Interviewer: The target is a DUF3303 domain-containing protein from Actinomycetes, or possibly one domain of it: MKYAMTWTSRLGGSGEDNEKAMKRALELFSKWQPPAGTTFHQFVGRLDGEGGFAIVETDNSTELLTETMKFAPFNSFQIHPVVDMADWAQAAQQGIDFRASID

The starting minibinder is: SLRDFPLLFLLQWIWAVIRRNYDEFSPEFKKEVRDFLEKVANNTGDPDIKKLAELILSYISKRD

What is the site like?

Designer: The target's helices contribute residues such as N18, M22, L26 and F29, its strands W7, F40 and F43, and its loops W32, P34 and E50. Much of this surface is aromatic or aliphatic, with some polar and charged patches. All the structures and effects here are computed predictions about the interface, not measurements.

Interviewer: Tell me whether Q to E at position 12, in the binder's first helix, affects binding.

Designer: The starting design has no reliable pose, so Q12 has no known partners. Predicted binding doesn't appear to change. Adding a negative charge leaves the pose unresolved, and the start remains the current lead.

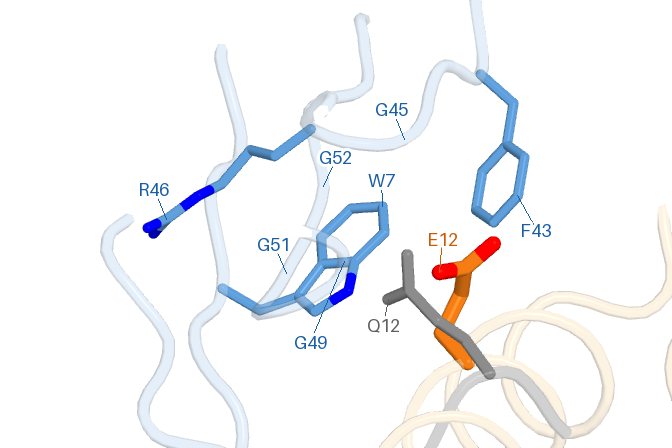
Q to E at binder position 12 near target W7, F43 and G51, with the old side chain gray, the new one orange and target residues blue. Throughout, dashed lines are the polar contacts of just the one model drawn; the text follows the consensus of the predictions, so the two can differ.

Interviewer: Does F to H at position 9, in the same helix, make the binder bind less well?

Designer: F9's contacts are also unknown, and the mutant is predicted to bind about as well. The more polar ring brings no dependable pose and is not kept.

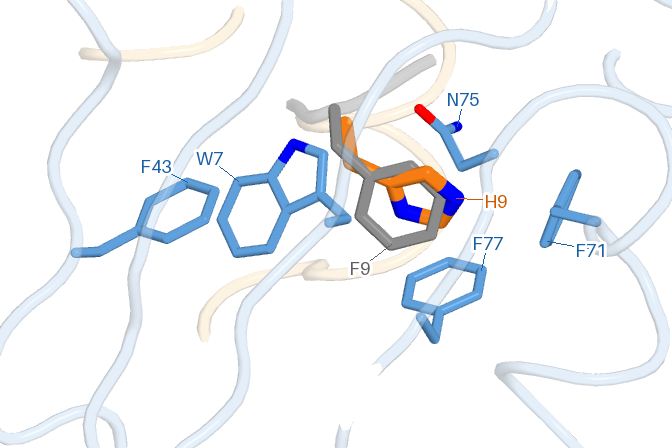
F to H at binder position 9, with target W7, F43 and F77.

Interviewer: How would you characterise the impact of Q to N at position 12?

Designer: Again there are no contacts to start from, and the modelled bound state is essentially unaltered. The shorter amide leaves the placement uncertain, so we learn little about this position.

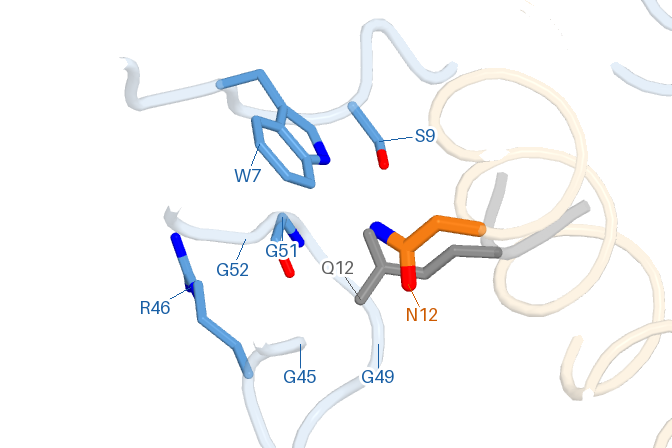
Q to N at binder position 12, with target W7, S9 and G51.

Interviewer: Tell me whether R to E at position 19 matters.

Designer: R19, late in the first helix, has no established partner. Reversing its charge doesn't appear to shift predicted binding. E19 of the binder makes no consistent contact with the target, and the current lead stands.

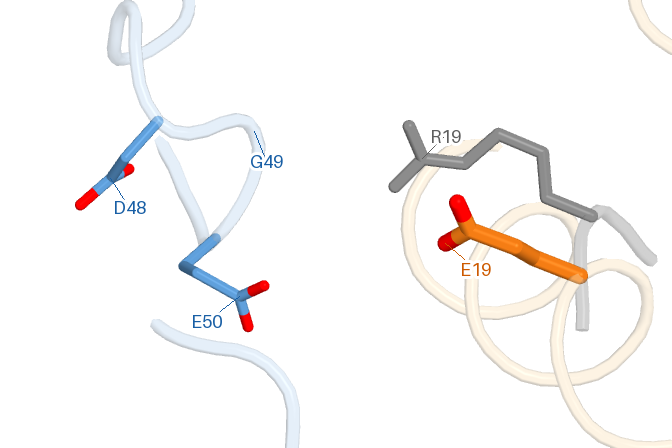
R to E at binder position 19, with target D48, G49 and E50.

Interviewer: Does the mutant with I to V at position 14 bind less well?

Designer: I14 is in the first helix, with unknown partners. The prediction is no, about as well. The smaller valine rests against target M22, but that hydrophobic contact brings no clear advantage, so isoleucine stays.

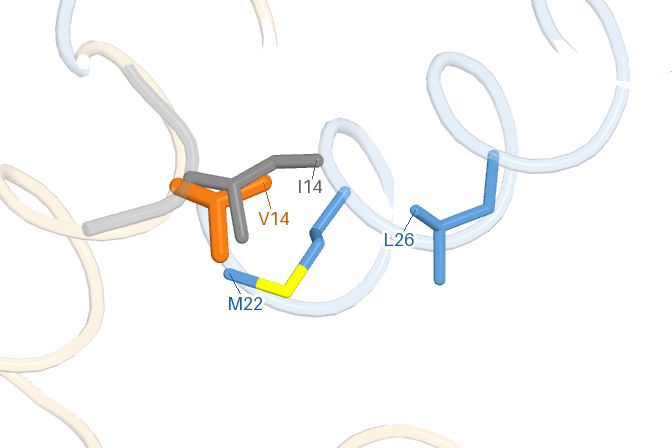
I to V at binder position 14, with target M22 and L26.

Interviewer: What does S to H at position 1 do to the bound state?

Designer: S1 is at the binder's tip, outside the helix, with no contacts I can trust. The computed bound state is much the same. Histidine finds no lasting partner and is not retained.

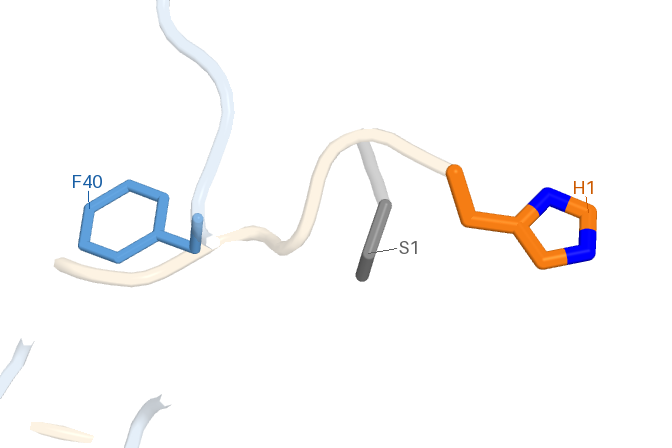
S to H at binder position 1, with target F40.

Interviewer: Tell me whether W to L at position 13, together with R to Y at position 19, affects binding.

Designer: Neither original helix residue can be placed against the target. The pair doesn't appear to alter predicted binding. The pose stays unreliable, so I can't interpret either substitution, and both are dropped.

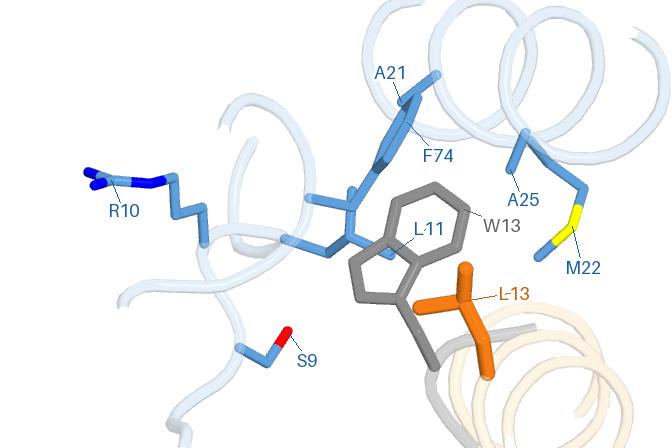
W to L at binder position 13, with target M22, A25 and F74.

Interviewer: Does N to V at position 21 weaken binding relative to the current lead?

Designer: N21 lies near the end of the first helix, its contacts undetermined. The mutant is expected to bind about as well. It also lacks a trustworthy pose, so we keep the starting design.

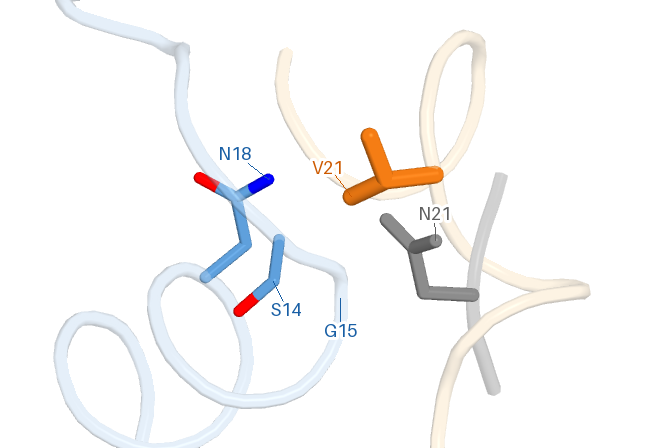
N to V at binder position 21, with target S14, G15 and N18.

Interviewer: How would you characterise A to G at position 16?

Designer: A16 is another first-helix residue without assigned contacts. The predicted bound state is about unchanged. Glycine only grazes target L11 and has no side chain to offer, and it is not carried forward.

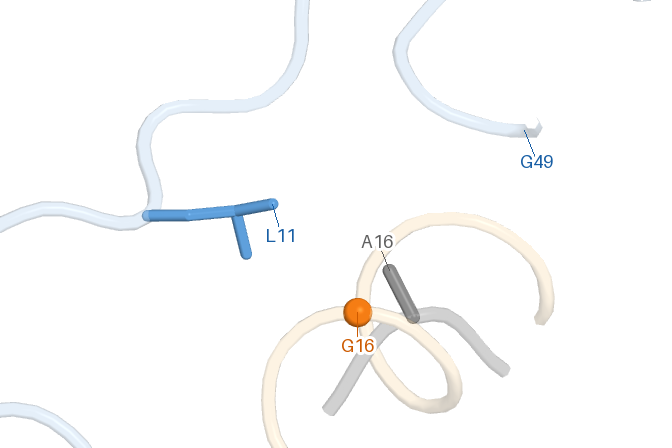
A to G at binder position 16, with target L11 and G49.

Interviewer: Tell me whether P to A at position 6 affects binding.

Designer: P6 sits early in the first helix, with no defined partner. It seems to matter greatly: predicted binding improves by a large margin, and this becomes the current lead. A6 packs against target W32, and the helix now has identifiable contacts along its length. Proline lacks the backbone NH used in helical hydrogen bonding, so alanine plausibly allows a more regular helix while fitting beside the tryptophan.

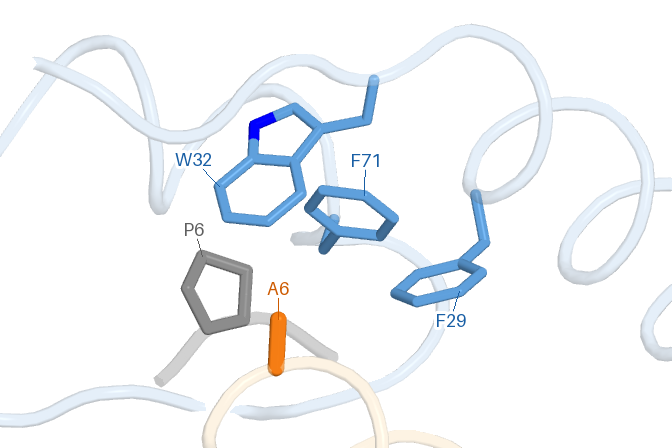
P to A at binder position 6, with target F29, W32 and F71.

Interviewer: On this background, does N to V at position 21 bind less well?

Designer: Here N21 lies against target G15 and N18 and hydrogen-bonds to N18. Yes, predicted binding is weaker, so asparagine stays. Valine still touches N18 but cannot make that side-chain bond. Binder V17 gains contact with target L11, E24 a hydrogen bond to the G15 backbone, and F25 contact with N18, evidently without compensating. The same substitution was probably neutral earlier because there was no settled interface to disrupt.

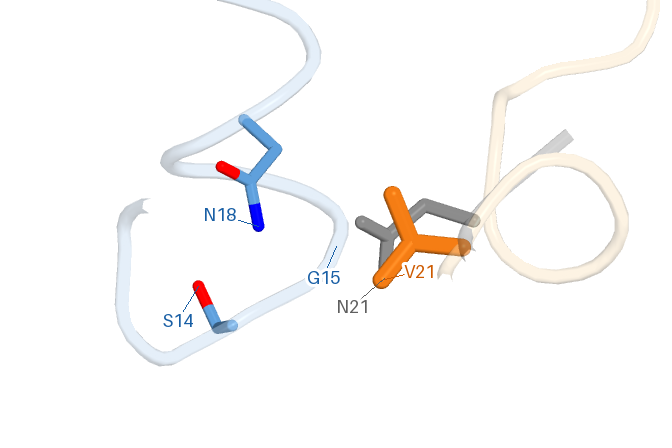
N to V at binder position 21, with target G15 and N18.

Interviewer: What is the impact of L to K at position 8?

Designer: L8, in the first helix, leans on target F43. The modelled bound state is destabilised, and leucine is kept. Lysine still reaches F43, so the contacts alone don't explain the loss. Its charged, flexible side chain may suit that aromatic surface less well.

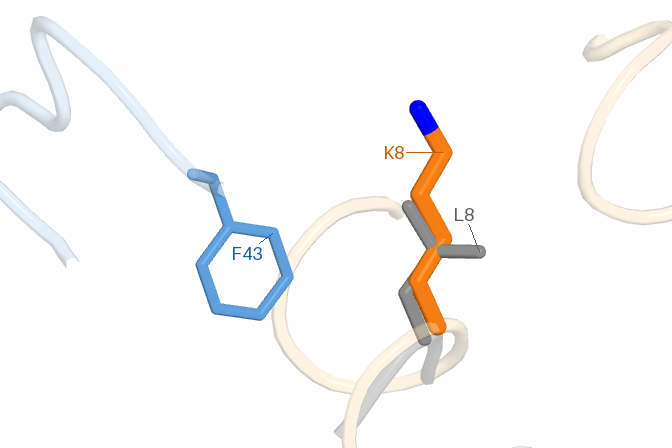
L to K at binder position 8, with target F43.

Interviewer: Tell me whether F to M at position 9 changes binding.

Designer: F9 now sits against target W7, F40 and F43. It seems to: predicted binding improves, giving a new current lead. Methionine touches the same residues, so the reason is not evident from its partners. Perhaps a flexible nonpolar chain fits among those rings more comfortably than another rigid ring.

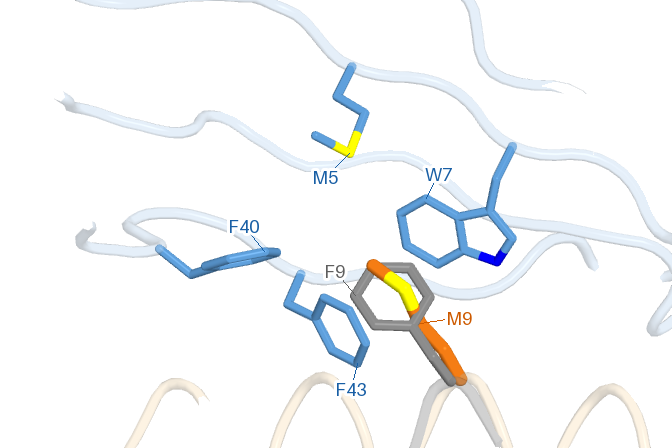
F to M at binder position 9, with target W7, F40 and F43.

Interviewer: Does the mutant with L to V at position 2 and R to I at position 3 bind less well?

Designer: At the start of the helix, L2 contacts target P34, P35, T38 and F40, while R3 touches P34. No, it is predicted to bind about as well. V2 keeps those partners and adds W32, and I3 still meets P34. This patch seems to tolerate the pair, but the current lead is unchanged.

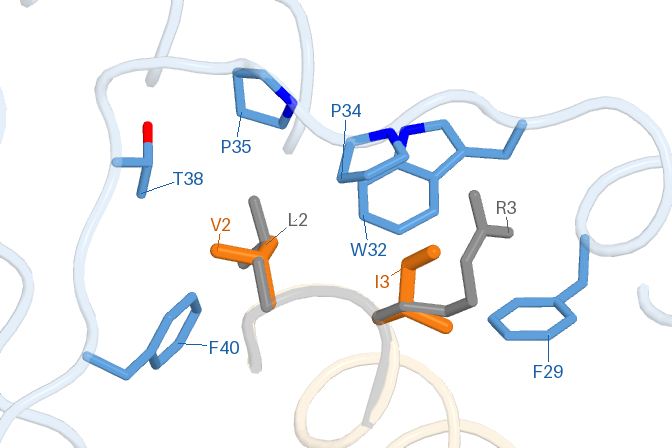
L to V at binder position 2 and R to I at position 3, with target W32, P34, P35 and F40.

Interviewer: How would you characterise F to N at position 5 combined with W to Y at position 13?

Designer: Both are in the first helix. F5 rests on target F40 and F43. W13 contacts S9, A21, M22, A25 and F74, and hydrogen-bonds to the backbones of R10 and F74. The predicted bound state is stabilised, and this mutant becomes the current lead.

N5 keeps both phenylalanine partners. Y13 keeps M22, A25 and F74 but gives up the rest, including the hydrogen bonds. Elsewhere, binder L10 gains target A25, binder I18 and V33 gain M22, and binder A16 loses L11. Smaller side chains may let the binder settle closer to the target helix, though neither substitution can be credited alone.

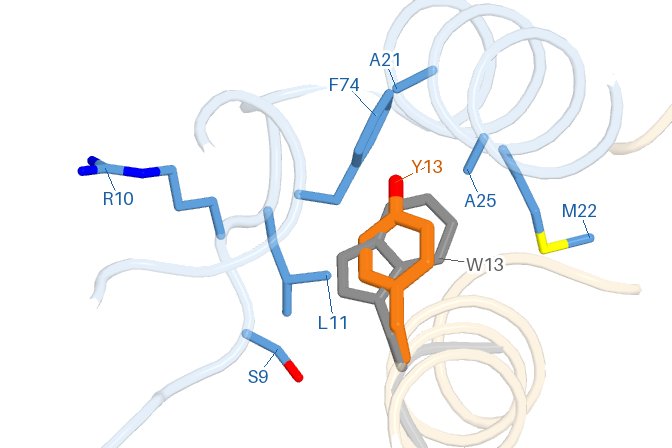
W to Y at binder position 13, with target M22, A25 and F74.

Interviewer: Tell me whether L to I at position 2, with M to N at position 9, affects binding.

Designer: L2 contacts target P34, P35, T38 and F40, and in the current lead M9 meets W7, F43 and F77. It seems to: predicted binding weakens, and neither is kept. I2 preserves leucine's partners. Binder N9 retains W7 and hydrogen-bonds to target N75, but loses F43 and F77. I suspect that lost hydrophobic packing, although the two substitutions are not separated.

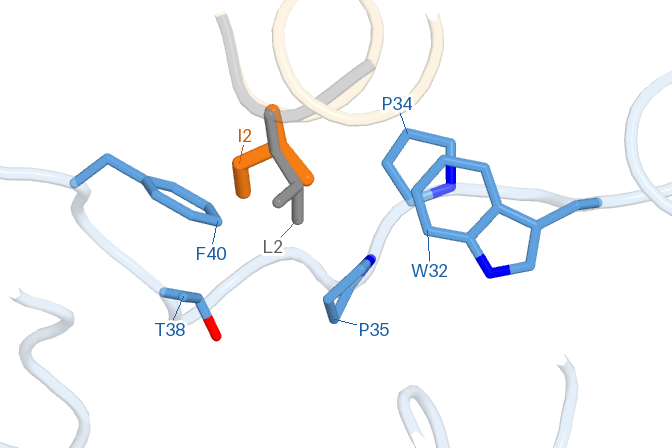
L to I at binder position 2, with target P34, P35, T38 and F40.

Interviewer: Which design comes out best overall?

Designer: The one with F to N at position 5, P to A at position 6, F to M at position 9 and W to Y at position 13. Its interface is confidently modelled, and its predicted binding is far better than the start's. The sequence is: SLRDNALLMLLQYIWAVIRRNYDEFSPEFKKEVRDFLEKVANNTGDPDIKKLAELILSYISKRD

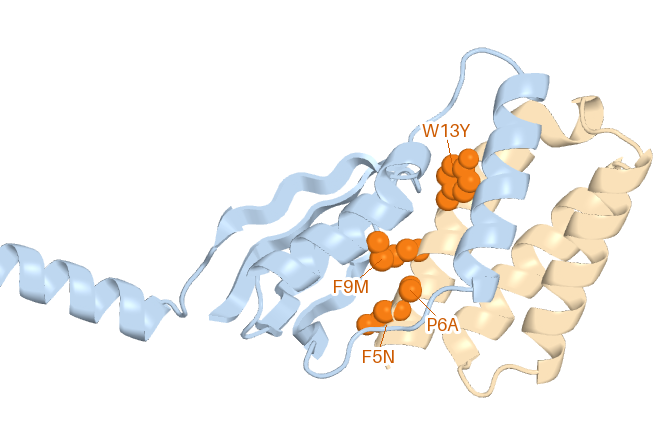
The final complex, with the target pale blue, the binder pale orange and side chains that differ from the start as orange spheres.

Interviewer: So what does this target want from a binder?

Designer: The predictions favor a helix with a largely nonpolar face. That means alanine at binder position 6 beside target W32, leucine at 8 on F43, and methionine at 9 among W7, F43 and F77. Aliphatic L2 covers the P34 patch, and N5 and Y13 are favored as a pair. Binder Y13, I14, V17 and I18 gather around target M22, joined by F25 in the loop and F29 and V33 in the second helix.

Polar contacts complete the modelled interface. Binder N21 hydrogen-bonds to target N18, Q12 to W7 and the G51 backbone, and S26 to E19, while R19 and R20 form salt bridges with E50. Of these, only N21 is tested in a settled pose.

The predictions argue against proline at 6, lysine at 8, valine at 21 and, less certainly, asparagine at 9. They also favor caution over substitutions that look harmless before the binder has a defined pose.